Engineer: This site on a Bacillota response regulator receiver protein mixes hydrophobic strand residues with acids and bases, so an antibody Fv must cover greasy surface without stranding charges away from water.

The target is: MKLSMEEISHENEEEVIVRCYDTQEKWVEAIRAVTAGEVSVSAFAGEKAYRLKLSDIYYFEIVDGCSFLYCEKSVFECRQKLYEFEELCRSSMLFRCSKSMILNADKIQYVRPSVSGRFEATLTNNEKVIISRQYGGELKRLLGV

The starting Fv, numbered sequentially along each chain, is: VH: DVQLQESGPSLVKPSQTLSLTCSVTGDSISSDVWSWIRKFPGNRLEYMGFVYLGGFIKYNPSLKSRISITRDTSKNQYYLDLNSVTTEDTATYYCANTKYGYWGQGTLVTVSA VL: DIVLTQSPATLSVTPGNSVSLSCRASQSVDAFLHWYQQKSHESPRLLIKYADTLQSGIPSRFSGSGSGTDFTLSINSVETEDFGMYFCQQSDSSPRTFGGGTKLEIK

Backbone model:
Amino acid sequence: MKLSMEEISHENEEEVIVRCYDTQEKWVEAIRAVTAGEVSVSAFAGEKAYRLKLSDIYYFEIVDGCSFLYCEKSVFECRQKLYEFEELCRSSMLFRCSKSMILNADKIQYVRPSVSGRFEATLTNNEKVIISRQYGGELKRLLGV
Amino acid sequence: DVQLQESGPSLVKPSQTLSLTCSVTGDSISSDVWSWIRKFPGNRLEYMGFVYLGGFIKYNPSLKSRISITRDTSKNQYYLDLNSVTTEDTATYYCANTKYGYWGQGTLVTVSA
Amino acid sequence: DIVLTQSPATLSVTPGNSVSLSCRASQSVDAFLHWYQQKSHESPRLLIKYADTLQSGIPSRFSGSGSGTDFTLSINSVETEDFGMYFCQQSDSSPRTFGGGTKLEIK
């Protein structure tokens, strides 16, 4: 299999082109999963609308019937319900870490055990979040532990 | 140890603005979620609104033209203003962090001529 | 707005017996249903969050179950300190709404 790589200027959009005999082969599906991390979602701050890449999101949280997207230094409102956002996160490093939160495993700095089979994750911005016992299996799968 | 305490007048005249302060100790109001909730005579509870980290504010639509929630992070306080009150706004008002189940003691506000 | 209907309105029980309190939502709230206790002259106290998760510091005789539209709070072996009002509250849709309450009283 031949690999070709080209550096482009910032004026152009990055892309992956797959030339294959069957688009349903496992290696093609793995590439499809990697590029799904560039999926974006609409986010809102007052009347302003933004497009956020999933890879830039630290976590998604439902608070009092409202959805919020937390980034490194800013917070946005989201109009996706938990189950809708979870579907957008398929094949990404974002996983459900509690009944109200979806966490980006790529933003975890380290994890330590906590009470009752829970885990405490410290994020790269030093925020701490709890991963419930029920969702610890997905954490282990994503981090290879 | 997180504590919330409501303060403000216990009596307000109709058509005036009801103004309350919630003073928070043991945690910063610039993080997490901070709410106002009221309980009417007869045990009916109504969620009024909240302020979330990043300064996002959401109001119960039934109150949206009359309610204002603001905060002062330097004083670690957040505020409720309810305009154009009537006797139907007589209730016990609570400030709360609903995520962790922390509630103030509540303050009864009576709206009466 | 999502309406939460609690039944019964009043429940009389002899201490030591077990009870179940019902909360029914007018539309699905998934697991975003919480239970509060409020005794006379006290602030509401969170018992159960997200249908079945016991809040830290709450006795294990309390438990919750359900999803979607039908939810139950169970108290195993009621103690005298458990008498008071119980409210369910949903956080699936804005605005967050409360049920009308169930009064738990001594028989």

Analyst: Every structure and outcome here is computed, with no experimental confirmation.

Engineer: What happens to binding with VH F to L at position 50 and VL S to M at position 93?

Analyst: Predicted binding gets much weaker. VH F50 originally rests against target D64 and F68, and VL S93 hydrogen-bonds to target K81. The mutant has no reliable pose to explain the loss.

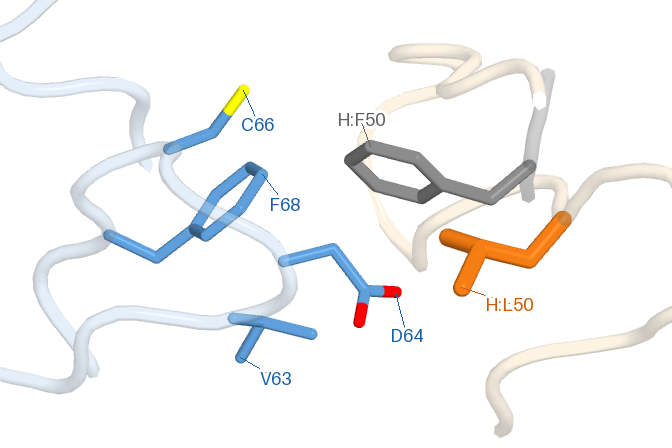
VH F (gray) to L (orange) at position 50, with target V63, D64, C66 and F68 (blue). In every panel, a dashed line is a polar contact in that particular model; the text goes by what most predictions agree on, which may be fewer bonds.

Engineer: Suppose VH Y to H at position 52 is present. Is the binder poorer?

Analyst: No, it is predicted to be about as good. Histidine trades a hydrogen bond to target E61 for one to Y70, still touching V63 and F68. The starting design stays.

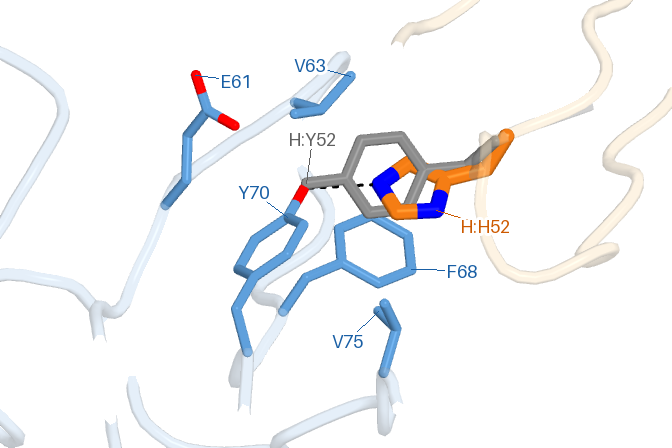
VH Y to H at position 52, with target E61 and Y70.

Engineer: Is that same edit plus VL F to L at position 32 a gain or a loss?

Analyst: A predicted gain, and both carry forward. VL L32 keeps target I62 and S100 but leaves L82, while VL D30 gains a salt bridge to target R96. Histidine alone is neutral, so leucine probably makes the difference, perhaps by letting its loop resettle.

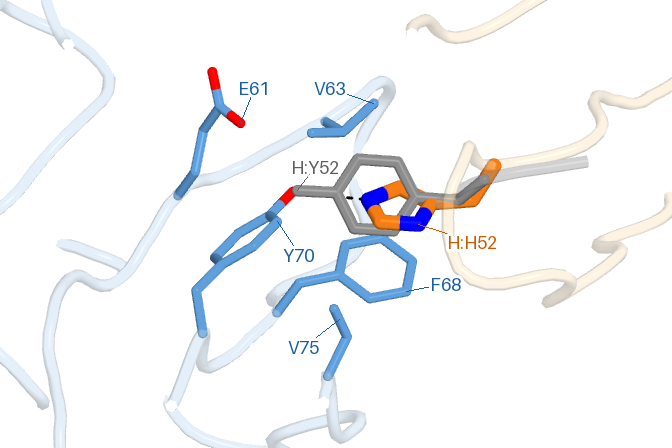
VH Y to H at position 52, with target V63, F68 and Y70.

Engineer: With VH F to D at position 50 and VL D to Y at position 52, does binding strengthen?

Analyst: No, it is predicted to weaken sharply. No dependable pose emerges, but the edits put an acid where a ring meets target D64, and remove a salt bridge to target K99. Either could hurt.

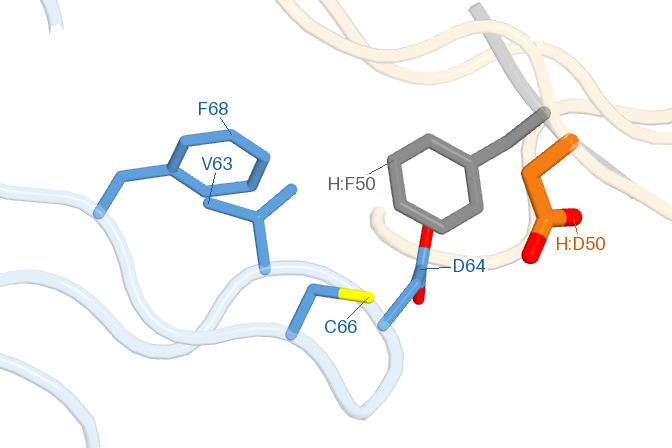
VH F to D at position 50, with target D64 and F68.

Engineer: Is VH G to A at position 54 favourable or unfavourable?

Analyst: Favourable in the prediction, so it joins the best design so far. Glycine has no stable contact, whereas alanine's methyl reaches target V75, plausibly burying more hydrophobic surface.

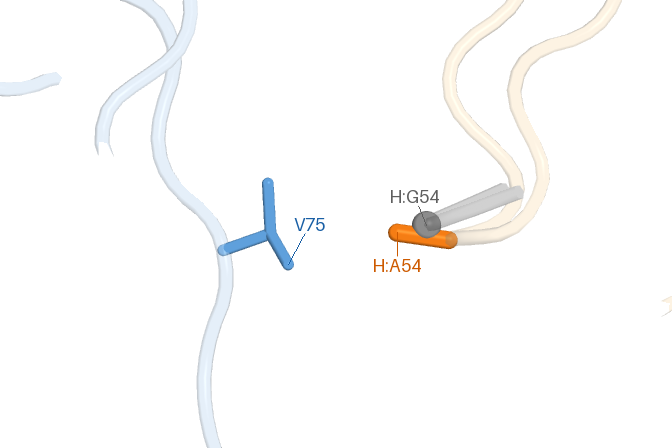
VH G to A at position 54, with target V75.

Engineer: What happens with VH F to T at position 56 and VL S to K at position 94?

Analyst: Modelled binding falls steeply. VH F56 spans target A45, F68, V75, F76 and E77, while VL S94 shares a backbone hydrogen bond with target G65. Threonine may be too small, but the mutant's pose is uncertain and lysine could contribute.

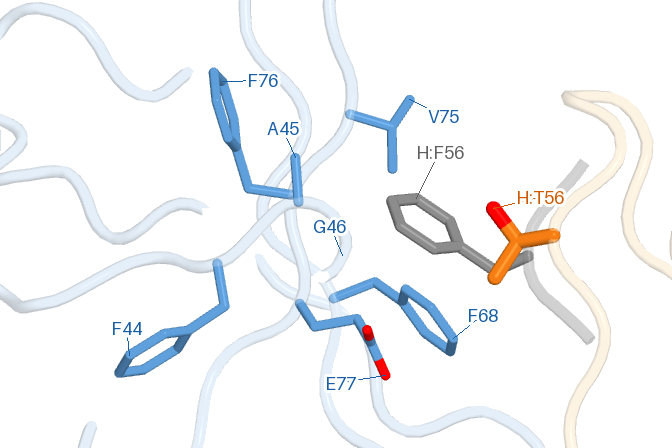
VH F to T at position 56, laid onto the earlier pose, with target A45, F68 and V75.

Engineer: Suppose VL carries T to E at position 53 and S to Y at position 93. Is the binder poorer?

Analyst: No, it is predicted to be better, and both are kept. VL E53 turns a glancing contact with target K99 into a salt bridge. VL Y93 lies against target K81, replacing serine's hydrogen bond. Lysine's charged tip and greasy stem suit such partners, though neither edit earns separate credit. VH S35 also gains a hydrogen bond to target D64.

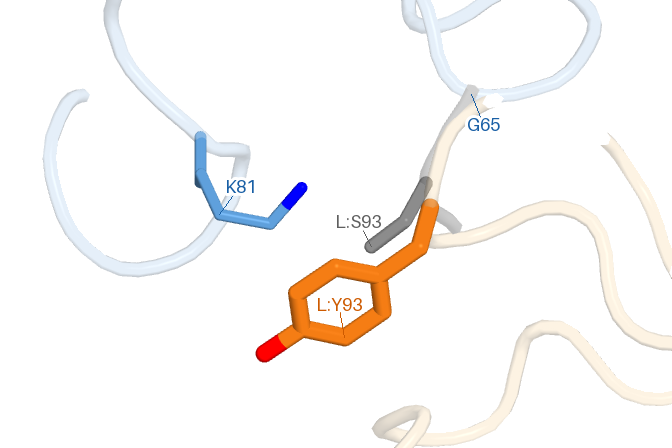
VL S to Y at position 93, with target G65 and K81.

Engineer: Is VH S to R at position 35 with VL E to W at position 53 a gain or a loss?

Analyst: Seemingly a loss, as modelled. Arginine replaces serine's hydrogen bond to target D64 with a salt bridge, but VH T98 loses its bond there. Tryptophan touches target R118 and forfeits the bridge to K99. The new contacts apparently fail to compensate.

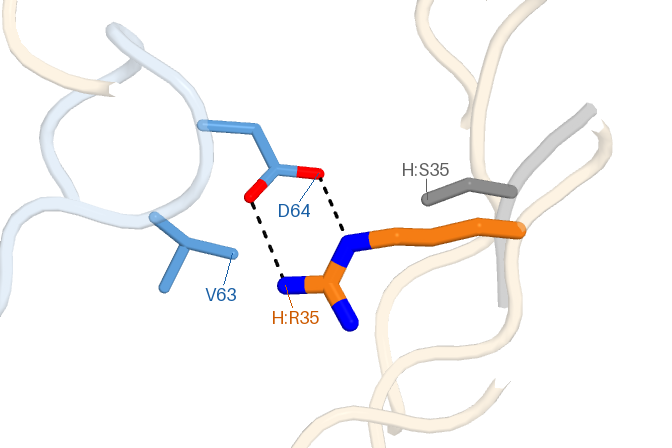
VH S to R at position 35, with target V63 and D64.

Engineer: If VL carries Y to E at position 93 and R to Y at position 96, does binding strengthen?

Analyst: No, it is expected to weaken. VL E93 pairs with target K81 in place of ring packing, and VL Y96 swaps a salt bridge to target D64 for a bond to its backbone. VH S35 and VL D92 lose hydrogen bonds, which may contribute.

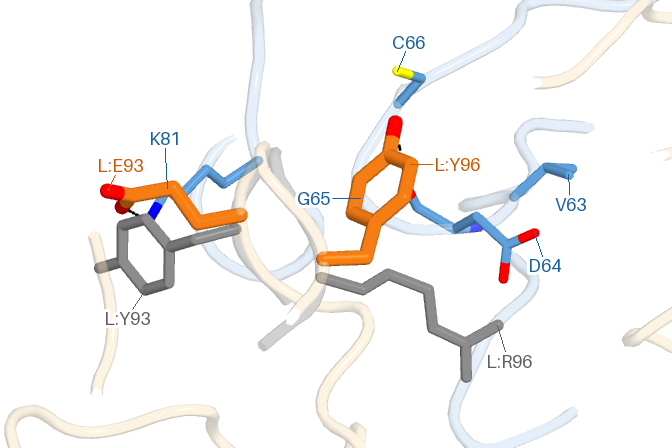
VL Y to E at position 93 and R to Y at position 96, with target D64 and K81.

Engineer: State whether VH H to L at position 52 with VL D to S at position 92 is favourable.

Analyst: Strongly unfavourable, by prediction. Leucine keeps target F68 but cannot make histidine's hydrogen bond to Y70. VL S92 only grazes target K81, losing a backbone hydrogen bond. These polar losses may add up.

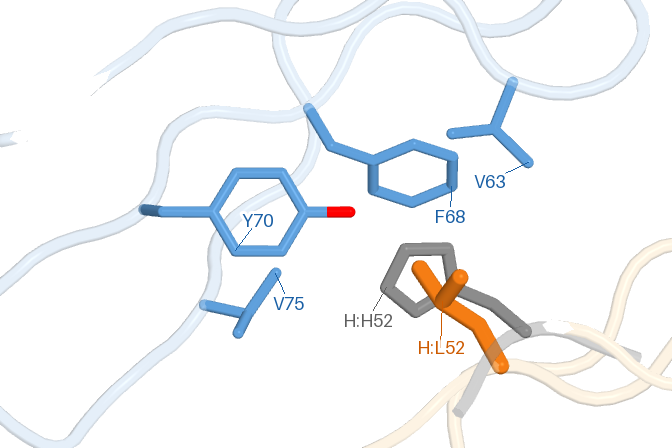
VH H to L at position 52, with target F68 and Y70.

Engineer: What happens with VL D to E at position 30?

Analyst: Predicted binding is roughly unchanged, so aspartate stays. Both acids reach target R96, suggesting that this salt bridge tolerates either length.

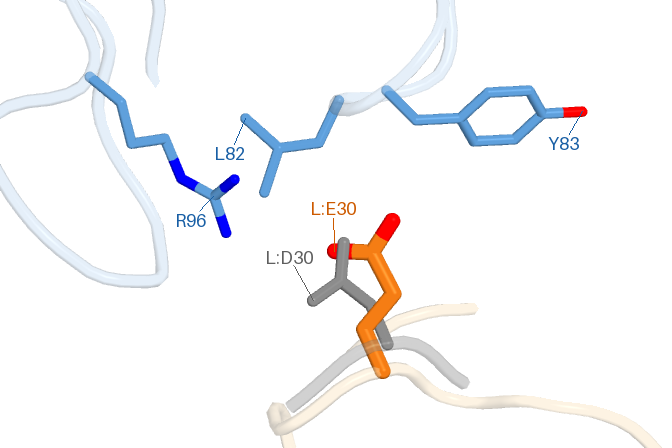
VL D to E at position 30, with target L82, Y83 and R96.

Engineer: Suppose we have VH F to V at position 50 and VL L to N at position 32. Is the binder poorer?

Analyst: Yes, far poorer in the prediction. Valine retains target D64 but loses C66 and F68, while asparagine leaves target I62 and merely brushes K99. Both seem to sacrifice hydrophobic packing.

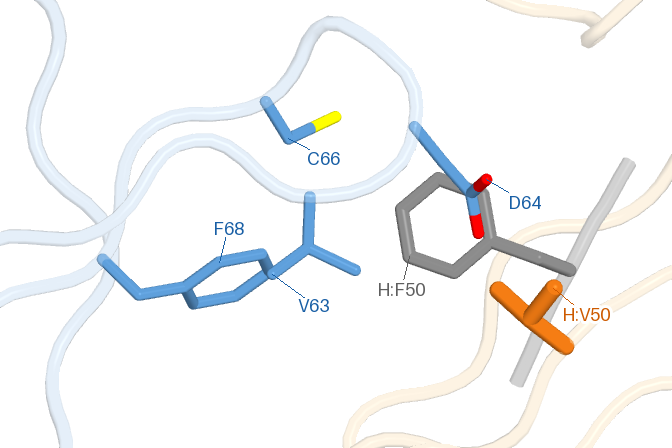
VH F to V at position 50, with target D64, C66 and F68.

Engineer: Is VH V to M at position 33 with VL L to M at position 32 a gain or a loss?

Analyst: A large predicted loss. The positions still touch target V63 and I62 respectively, so direct contacts don't explain it. VH S35 loses target D64 and VL A31 loses target K99, so longer side chains may disturb their neighbours.

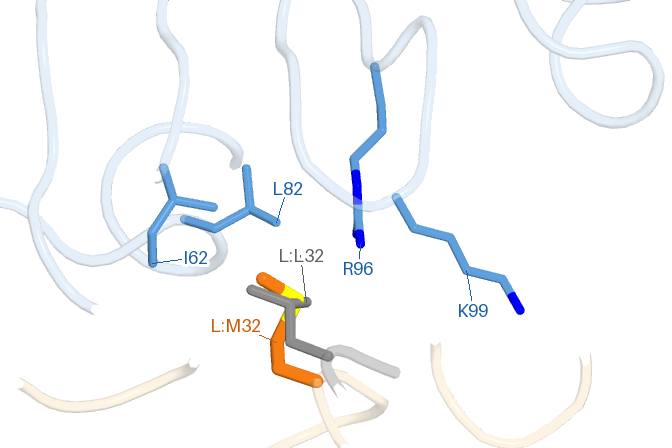
VL L to M at position 32, with target I62 and K99.

Engineer: With VH F to I at position 56 and VL S to D at position 94, does binding strengthen?

Analyst: No, computed binding weakens. Isoleucine misses target A45 and F76, suggesting that the ring's breadth matters. VL D94 gains a backbone bond to target G65 and touches C66, but VH S35 and Y47 lose hold of target D64.

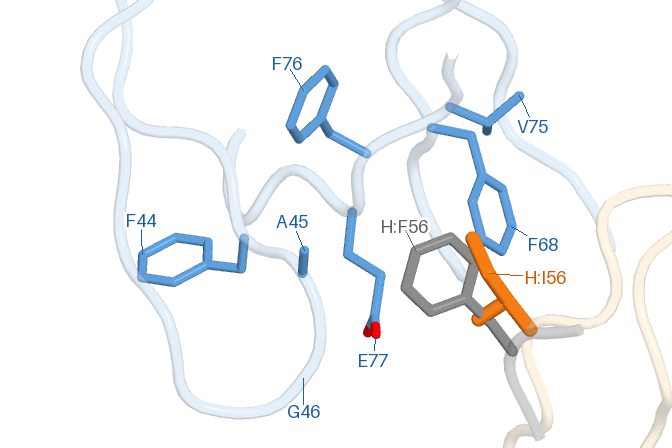
VH F to I at position 56, with target A45, F68 and F76.

Engineer: Is VL R to M at position 96 favourable or unfavourable?

Analyst: Neither; the prediction looks neutral, and arginine stays. Methionine still lies against target D64 without the salt bridge, so that charge appears dispensable.

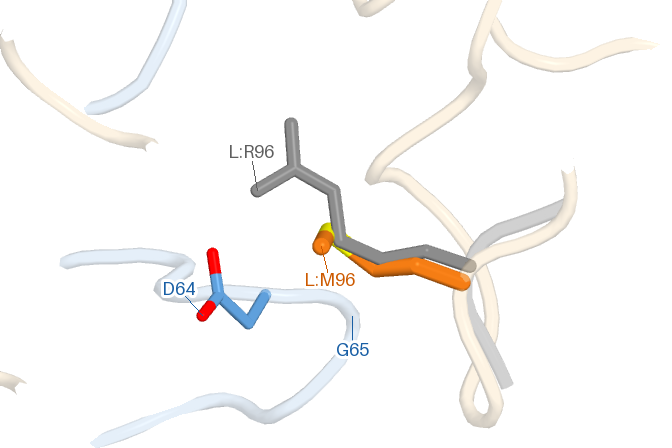
VL R to M at position 96, with target D64 and G65.

Engineer: Which design comes out best overall?

Analyst: The one with VH H52 and A54 plus VL L32, E53 and Y93. It is predicted to bind far better than the start, with a confidently modelled interface.

Its sequence is: VH: DVQLQESGPSLVKPSQTLSLTCSVTGDSISSDVWSWIRKFPGNRLEYMGFVHLAGFIKYNPSLKSRISITRDTSKNQYYLDLNSVTTEDTATYYCANTKYGYWGQGTLVTVSA VL: DIVLTQSPATLSVTPGNSVSLSCRASQSVDALLHWYQQKSHESPRLLIKYADELQSGIPSRFSGSGSGTDFTLSINSVETEDFGMYFCQQSDYSPRTFGGGTKLEIK

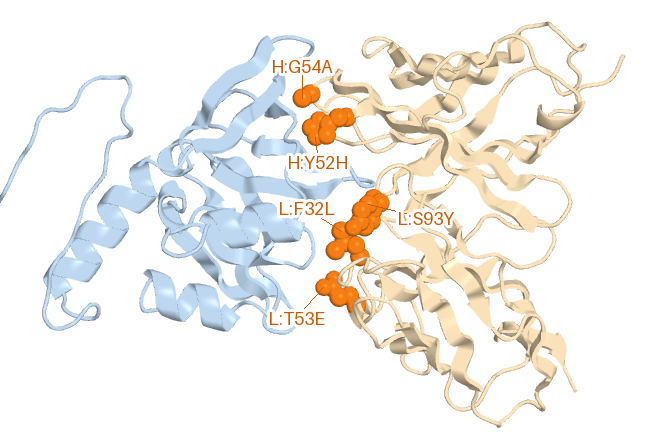
The final complex, with the target pale blue, the binder pale orange and changed side chains as orange spheres.

Engineer: What does this target want from a binder?

Analyst: The predictions favour aromatic rings at VH 50 and 56 around target F68, a hydrogen-bonding ring at VH 52, and alanine at VH 54 against target V75. Target D64 takes hydrogen bonds from VH S35, Y47 and T98. In VL, they favour leucine at 32 against target I62, acids at 30, 52 and 53 facing target R96 and K99, and tyrosine at 93 along target K81. They discourage shrinking the VH rings, lengthening VH 33 and VL 32 together, or disturbing the hydrogen bonds around target D64, though each warning rests on paired edits.